# Antibody variants against a PemK/MazF family toxin

The binder covers a surface of strands, loops and a short helical stretch on an archaeal PemK/MazF family toxin from a type II toxin-antitoxin system. Hydrophobic and charged side chains lie side by side there. All structures and outcomes below are computed, and none rests on a binding measurement.

Target sequence: MKINYKPNGGGPAKRNPPKQWEVWLADAPFGAEGKKRCPVLVGKRGGMSYAVYEIIPSSLRGGQDVVITDLLRCGLEKPSAVRVRSSASIEMNAFVQKMGDLDQADISKCISAMR

Starting antibody Fv: VH: EVQLVESGGGLVQPGGSLRLSCAASGFKIRFHNINWVRQAPGKGLEWVGEIGPVSQRGTTHYAESVKGRFTISRDDSKNSLYLQMNSLKTEDTAVYYCARLMLSYYWSGDASDLKDPWGQGTTVTVSS VL: DIVMTQTPLSLSVTPGQPASISCKSSQSVQLSSTGTVLNWVLQKPGQSPQRLIYEVSNRDSGVPDRFSGSGSGTDFTLKISRVEAEDVGVYYCMQGYDFYTFGQGTKLEIK

Predicted starting complex, target first:
Amino acid sequence: MKINYKPNGGGPAKRNPPKQWEVWLADAPFGAEGKKRCPVLVGKRGGMSYAVYEIIPSSLRGGQDVVITDLLRCGLEKPSAVRVRSSASIEMNAFVQKMGDLDQADISKCISAMR
Amino acid sequence: EVQLVESGGGLVQPGGSLRLSCAASGFKIRFHNINWVRQAPGKGLEWVGEIGPVSQRGTTHYAESVKGRFTISRDDSKNSLYLQMNSLKTEDTAVYYCARLMLSYYWSGDASDLKDPWGQGTTVTVSS
Amino acid sequence: DIVMTQTPLSLSVTPGQPASISCKSSQSVQLSSTGTVLNWVLQKPGQSPQRLIYEVSNRDSGVPDRFSGSGSGTDFTLKISRVEAEDVGVYYCMQGYDFYTFGQGTKLEIK
């Protein structure tokens, strides 16, 4: 059976579920007072929620933070790093817009740093 | 300061073609959805189309009224995008704006990423 | 396409009095309880459009607090608590949920 539907592309409206290793703009609890809207790296899905890692400016990174080398693939304009040591759990409705995907080389660095 | 500047408007006969340019400064277009919006004389705003960022393969979308006739493209090395208009009709007469309609984000503390610039517009007149 | 319907299409207001503009969408533009892509854009006479309010209720930098946005689902409202002379222009609501569409515009004039 073929179903015709209007594409969900265009604009910042989110239509597809987040997948592991994607980069998204999301409302996540990385703010001093609670949630803030920031870029996140999508981790593993656990039921109705997703693990996410904060993406921060490279100028604020510490020794365990992983520098993103392929910023363009991620949709990131500024030098950025993944805070792999700090995760949060958020639900699907906290994801605002997909920004891009982490490159395979950067994924490998994140996996190594998460041990 | 973020800025968009359109150019290339003019007078063209029905059935003709015209190419508009939009030059950006203060931000890099390859990271953003950039849109064309038009306004016919004395009328409201009408969305024309968008081009997505490189991270989403630069996909394009168009309003039904222009689909098949208009093409959006970009040159990221010049930080510019273009609107190629073919098979022009009198109802295409309008001021054409390029704009970043959605979504400014920023890590806390940089208010400049919250701006949503529109250009000054360039006028296209399609008339015999 | 999602149709955005504004009322009224024209509004004449005595300075210092409030104004209210309604925007209704033909279907929900609310993706989640925290994500609604509904903006208000102002075009002052002889100027390019500029965003006034993003995501229902957030004022852009430099926008006076006499402007407020509200609503959810399909029904949205822009309010000006005290209209001033510099508020004249055409106000558009815009959805960005499924591509983009604008309302017809509401022309605000001073009596």

Binder residues carry H: for the heavy chain or L: for the light chain, and unprefixed residues belong to the target. Numbering is sequential along each chain. Each step mutates the reference, the best design so far, and is compared with it.

## 1. H:F31M

H:F31M ranks far worse than the starting design. H:Phe31, in CDR-H1, rests against Leu72, Gly75, Leu76 and Glu77, whereas the methionine variant cannot be placed reliably on the target. A flat, rigid ring probably suits this patch better than a flexible chain.

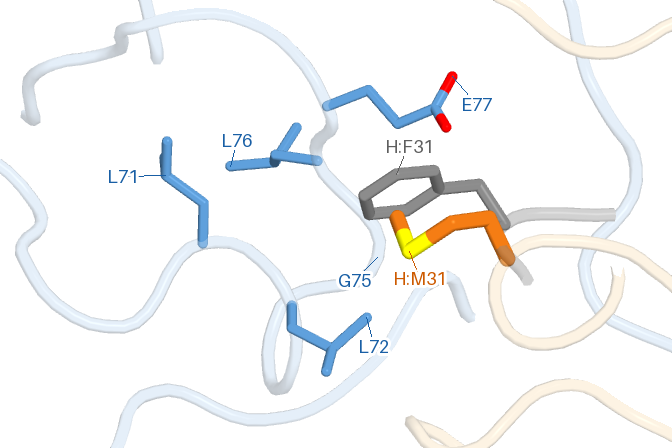
H:F31M near Leu72, Gly75, Leu76 and Glu77, with the old side chain in gray, the new one in orange and target residues in blue. The close-ups each come from a single predicted structure, whose polar contacts are dashed; the description keeps to bonds found in a majority of the models.

## 2. L:G35V

L:G35V is predicted to bind far better and becomes the reference. The CDR-L1 glycine has no lasting contact, while valine meets Val96 on a target strand. The binder shifts, bringing H:Tyr105 against Leu76 and L:Tyr97 against Gly11. Both the new hydrophobic pairing and the repositioning may contribute.

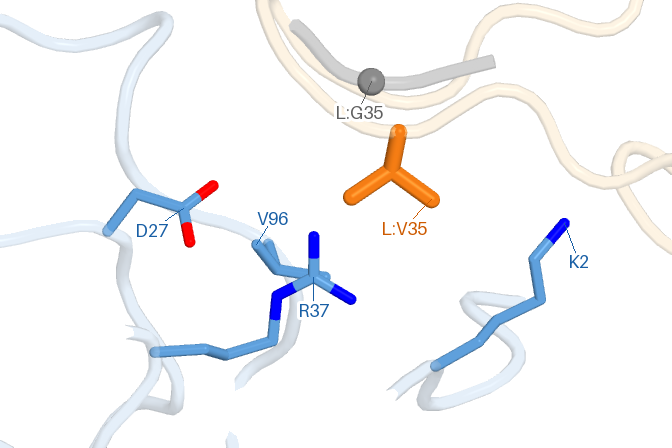
L:G35V with Asp27, Arg37 and Val96.

## 3. L:S33D/L:G96S/L:F99G

L:S33D/L:G96S/L:F99G is a poorer predicted binder and is dropped. L:Asp33 still hydrogen-bonds to Asn93 but lacks the serine's bonds to its backbone. Removing the L:Phe99 ring ends packing with Lys6, while L:Ser96, like the glycine, makes no stable contact. The binder moves and loses the Leu76 and Gly11 contacts from step 2.

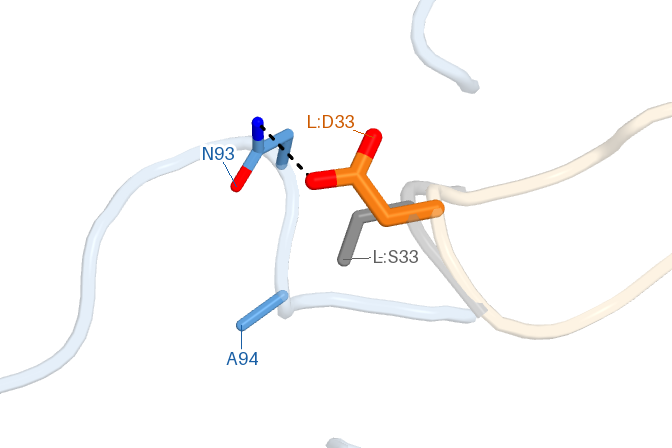
L:S33D beside Asn93 and Ala94.

## 4. H:L103D/H:Y105V/L:E55D

H:L103D/H:Y105V/L:E55D is expected to hurt greatly, so the reference stands. Beforehand, H:Tyr105 covers Leu25, Pro39, Leu76 and Met99, L:Glu55 forms a salt bridge with Arg37, and H:Leu103 has no consistent partner. The variant yields no trustworthy complex. Valine may be too small for the tyrosine's hydrophobic patch, but the three effects cannot be separated.

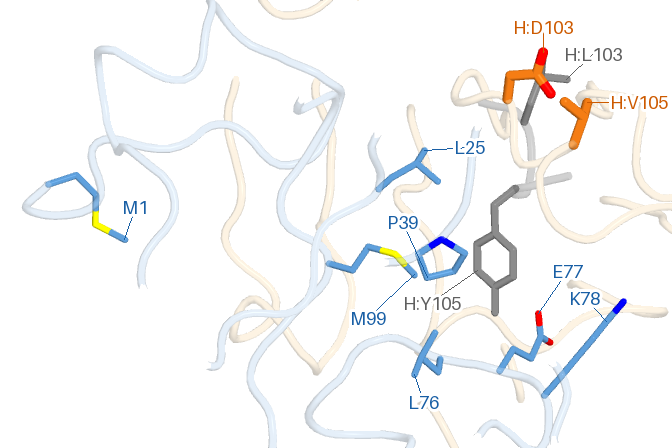
H:Y105V and H:L103D with Leu25, Pro39, Leu76 and Met99.

## 5. H:Y106S/H:S108G/H:D113Y

H:Y106S/H:S108G/H:D113Y ranks better, and all three CDR-H3 mutations are carried forward. H:Tyr113 trades the aspartate's salt bridge with Lys78 for a hydrogen bond to Glu77, while the other two positions only graze the target before and after. Nearby, H:Leu103 reaches Gln97, the H:Ser104 backbone bonds to Arg37, and H:Tyr105 leaves Leu76 and Met99 for Arg37. The gain may come from the whole loop resettling.

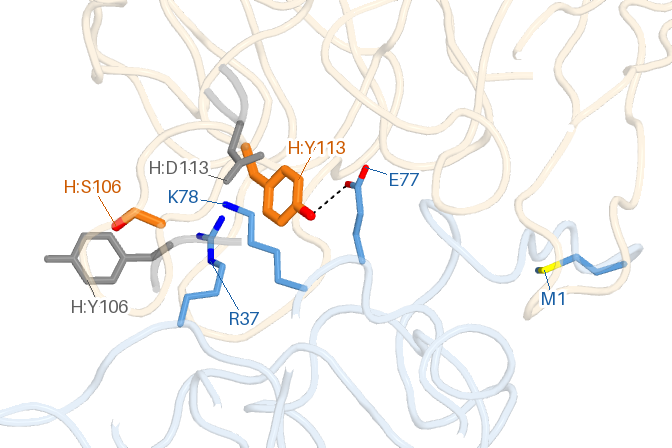
H:D113Y and H:Y106S with Arg37, Glu77 and Lys78.

## 6. H:W107L/L:V35E/L:E55Q

By the score, H:W107L/L:V35E/L:E55Q is far inferior and is set aside. H:Leu107 keeps the tryptophan's packing with Pro39, Ile55, Ile56 and Pro57, but loses Lys78, Ser80 and a hydrogen bond to the Ile55 backbone. L:Glu35 gives up Val96 and takes over the Arg37 salt bridge, leaving L:Gln55 a hydrogen bond. In the shifted complex, H:Ser106 gains a backbone bond to Arg37, while H:Gln56 and H:Tyr113 lose their bonds to Met99 and Glu77.

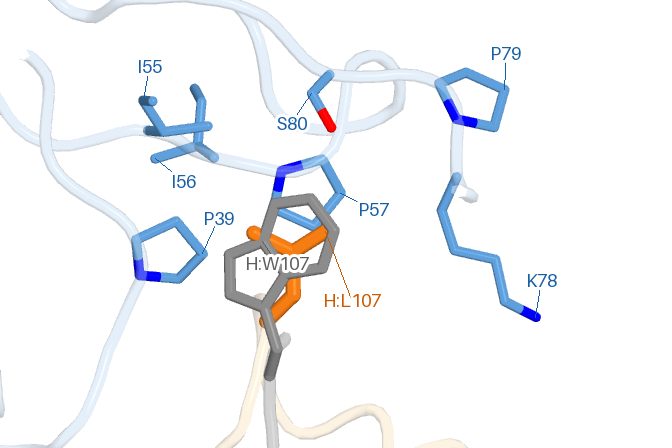
H:W107L among Pro39, Ile55, Ile56, Pro57, Lys78 and Ser80.

## 7. H:Y113H

H:Y113H is predicted to bind worse, so tyrosine stays. The hydrogen bond to Glu77 disappears, and histidine merely brushes Lys78. Its shorter side chain probably cannot span the gap that the tyrosine hydroxyl bridges.

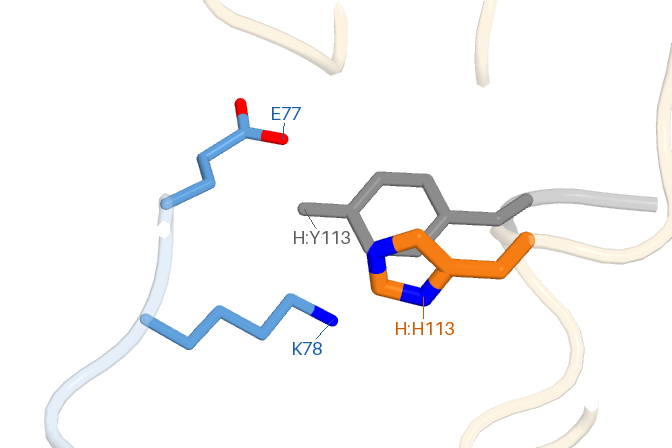
H:Y113H beside Glu77 and Lys78.

## 8. H:K28T/H:H32R/L:G96S

H:K28T/H:H32R/L:G96S is a much poorer predicted binder and is not kept. H:His32 hydrogen-bonds to Glu77, but arginine hardly reaches that residue despite its complementary charge. H:Thr28 keeps a backbone bond to Glu77 and adds a side-chain bond, and L:Ser96 gains a backbone bond to Asn8. These additions apparently fail to offset a poorly fitting arginine, though that mutation is not tested alone.

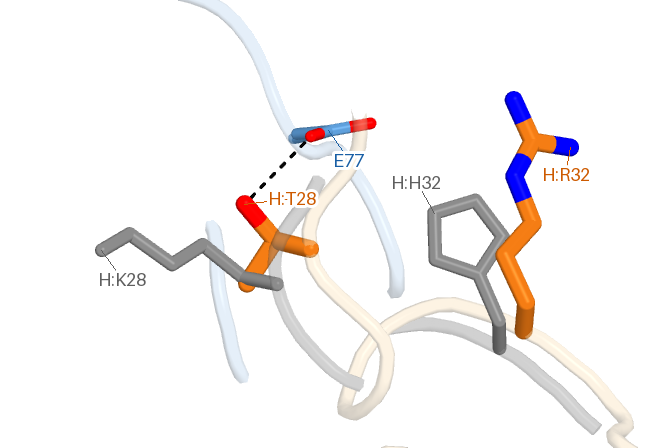
H:K28T and H:H32R around Glu77.

## 9. H:R30Y/H:L103T/L:G96E

H:R30Y/H:L103T/L:G96E ranks far worse, leaving the reference unchanged. H:Tyr30 lies against Leu72 as arginine does. H:Thr103 replaces packing against Gln97 with a hydrogen bond and also meets Val96, while L:Glu96 skims Lys6 instead of Gly9. These contacts do not explain so large a drop.

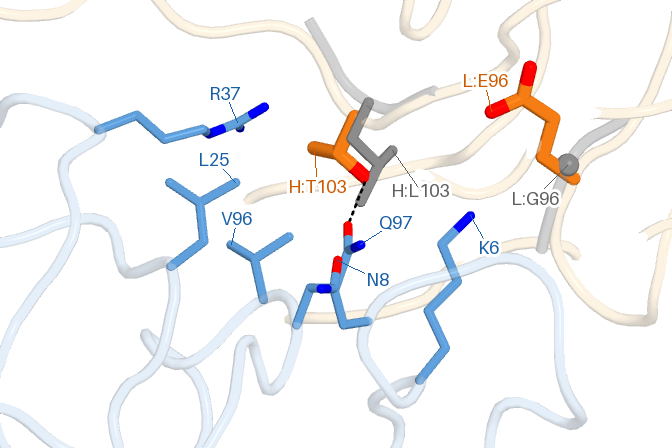
H:L103T and L:G96E with Lys6, Val96 and Gln97.

## 10. H:S104P/L:S32T/L:F99G

H:S104P/L:S32T/L:F99G is superior by the score and becomes the reference. H:Pro104 preserves the backbone bond to Arg37 and may stiffen CDR-H3. L:Thr32 settles against Asn93, replacing the serine's glancing contacts, while L:Ser33 lets go of that residue. L:F99G again removes packing with Lys6, as in step 3, so that contact seems dispensable in this combination. No single mutation can take the credit.

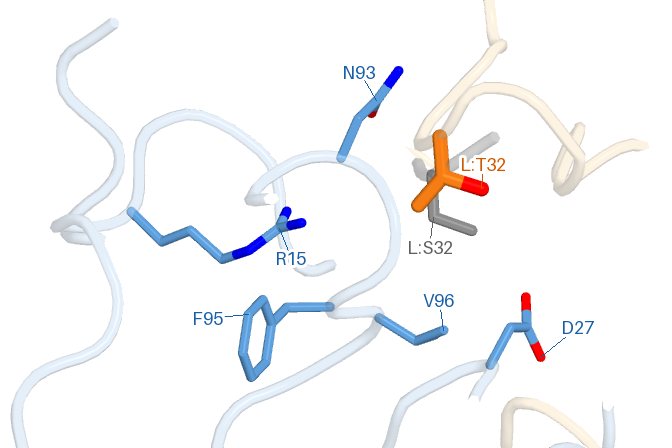
L:S32T with Asp27, Asn93, Phe95 and Val96.

## 11. H:F31M/H:V54I/L:G99Y

H:F31M/H:V54I/L:G99Y is expected to hurt and is discarded. Methionine here touches the same residues as H:Phe31, although step 1 suggests that it is a poorer substitute. H:Ile54 loosens the valine's contact with Leu72, and L:Tyr99 only just reaches Lys6. H:Ser112 and H:Tyr113 both lose their contacts with Lys78.

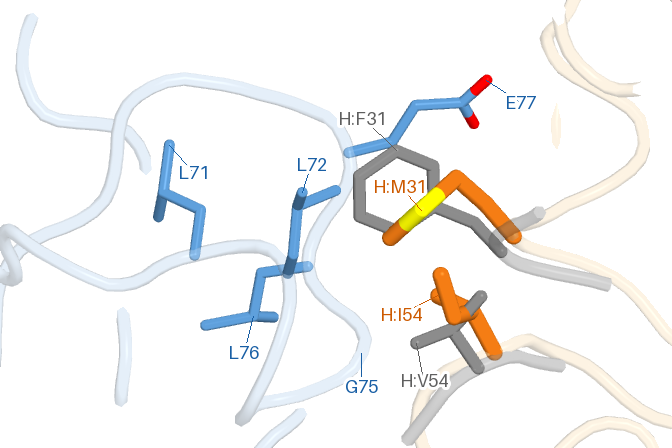
H:F31M and H:V54I near Leu72, Gly75, Leu76 and Glu77.

## 12. H:N33D/H:W107Y/L:G96N

H:N33D/H:W107Y/L:G96N is predicted to bind worse, and the reference holds. H:Tyr107 keeps Ile56 and Pro57 and hydrogen-bonds to Ser80 and the backbones of Lys78 and Pro79, but loses Pro39 and Ile55. H:Asp33 stays marginal at Gln97, and L:Asn96 finds no steady partner. Together with step 6, this suggests that the site prefers the broader indole of tryptophan.

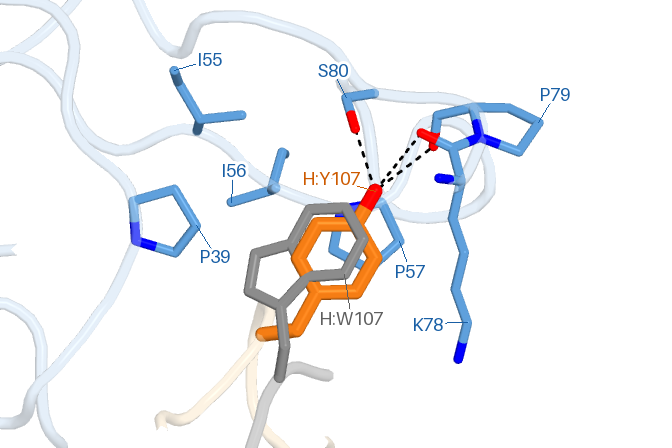
H:W107Y among Pro39, Ile55, Ile56, Pro57, Lys78, Pro79 and Ser80.

## 13. H:S55R/H:T59V/L:T34L

H:S55R/H:T59V/L:T34L ranks far worse and is dropped. H:Arg55 retains the serine's bond to the Met99 backbone and adds packing, but places a positive charge near Lys98. L:Leu34 exchanges a hydrogen bond to Asp27 for contact with Asn93, and H:Val59 newly meets Tyr5 as the binder shifts. Charge repulsion and the lost bond plausibly outweigh the added contacts.

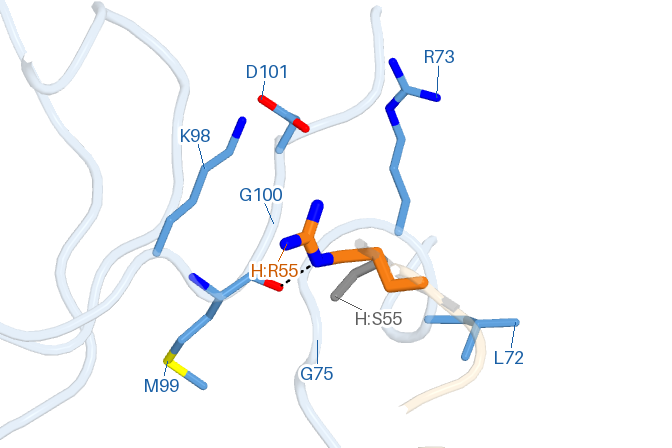
H:S55R beside Lys98, Met99 and Gly100.

## 14. L:T32F

L:T32F ranks about the same, so threonine is retained. Phenylalanine keeps Asn93, adds Ile3, Asn4, Tyr5 and Met92, and forms a backbone bond with Asn4. The binder moves, gaining heavy-chain contacts with Lys6 and Asn8 but losing the bond from L:Thr34 to Asp27. Gains and losses may simply cancel.

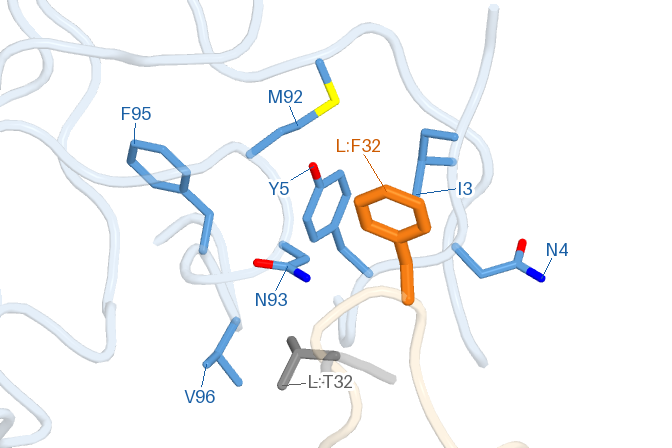
L:T32F with Ile3, Asn4, Tyr5, Met92 and Asn93.

## The final design and what the target favors

The best design is the one from step 10, which ranks far better than the start. It carries H:S104P/H:Y106S/H:S108G/H:D113Y and L:S32T/L:G35V/L:F99G.

Final sequence: VH: EVQLVESGGGLVQPGGSLRLSCAASGFKIRFHNINWVRQAPGKGLEWVGEIGPVSQRGTTHYAESVKGRFTISRDDSKNSLYLQMNSLKTEDTAVYYCARLMLPYSWGGDASYLKDPWGQGTTVTVSS VL: DIVMTQTPLSLSVTPGQPASISCKSSQSVQLTSTVTVLNWVLQKPGQSPQRLIYEVSNRDSGVPDRFSGSGSGTDFTLKISRVEAEDVGVYYCMQGYDGYTFGQGTKLEIK

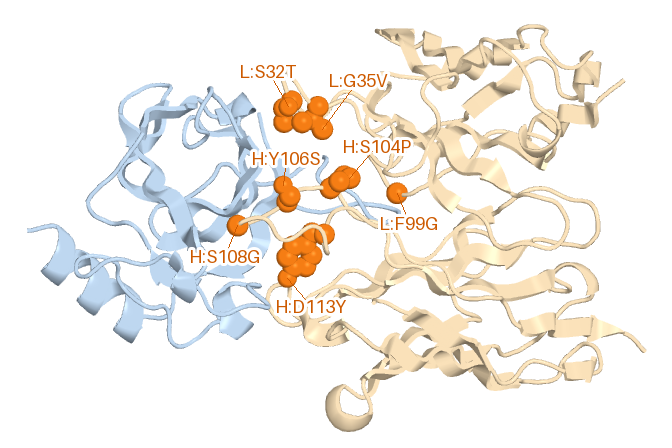
The whole final complex, with the target in pale blue, the binder in pale orange and side chains that differ from the start as orange spheres.

The predictions favor an interface built on heavy-chain aromatics: H:Phe31 on the patch around Leu72, H:Tyr105 over Leu25, Arg37 and Pro39, and H:Trp107 against Ile55, Ile56 and Pro57. Glu77 takes hydrogen bonds from H:His32 and H:Tyr113, while the acidic H:Asp110 and L:Glu55 pair with Lys78 and Arg37. Small polar residues suit H:55 and L:34, facing the Met99 backbone and Asp27. Valine is preferred to glycine at L:35, although its Val96 contact is not a steady feature of the final complex.

Single mutations support the choices at H:31, H:113 and L:35, and the rest is inferred from contacts and combined changes. The predictions disfavor shrinking these aromatic anchors, placing arginine at H:32 or beside Lys98, and trading established hydrogen bonds for extra packing.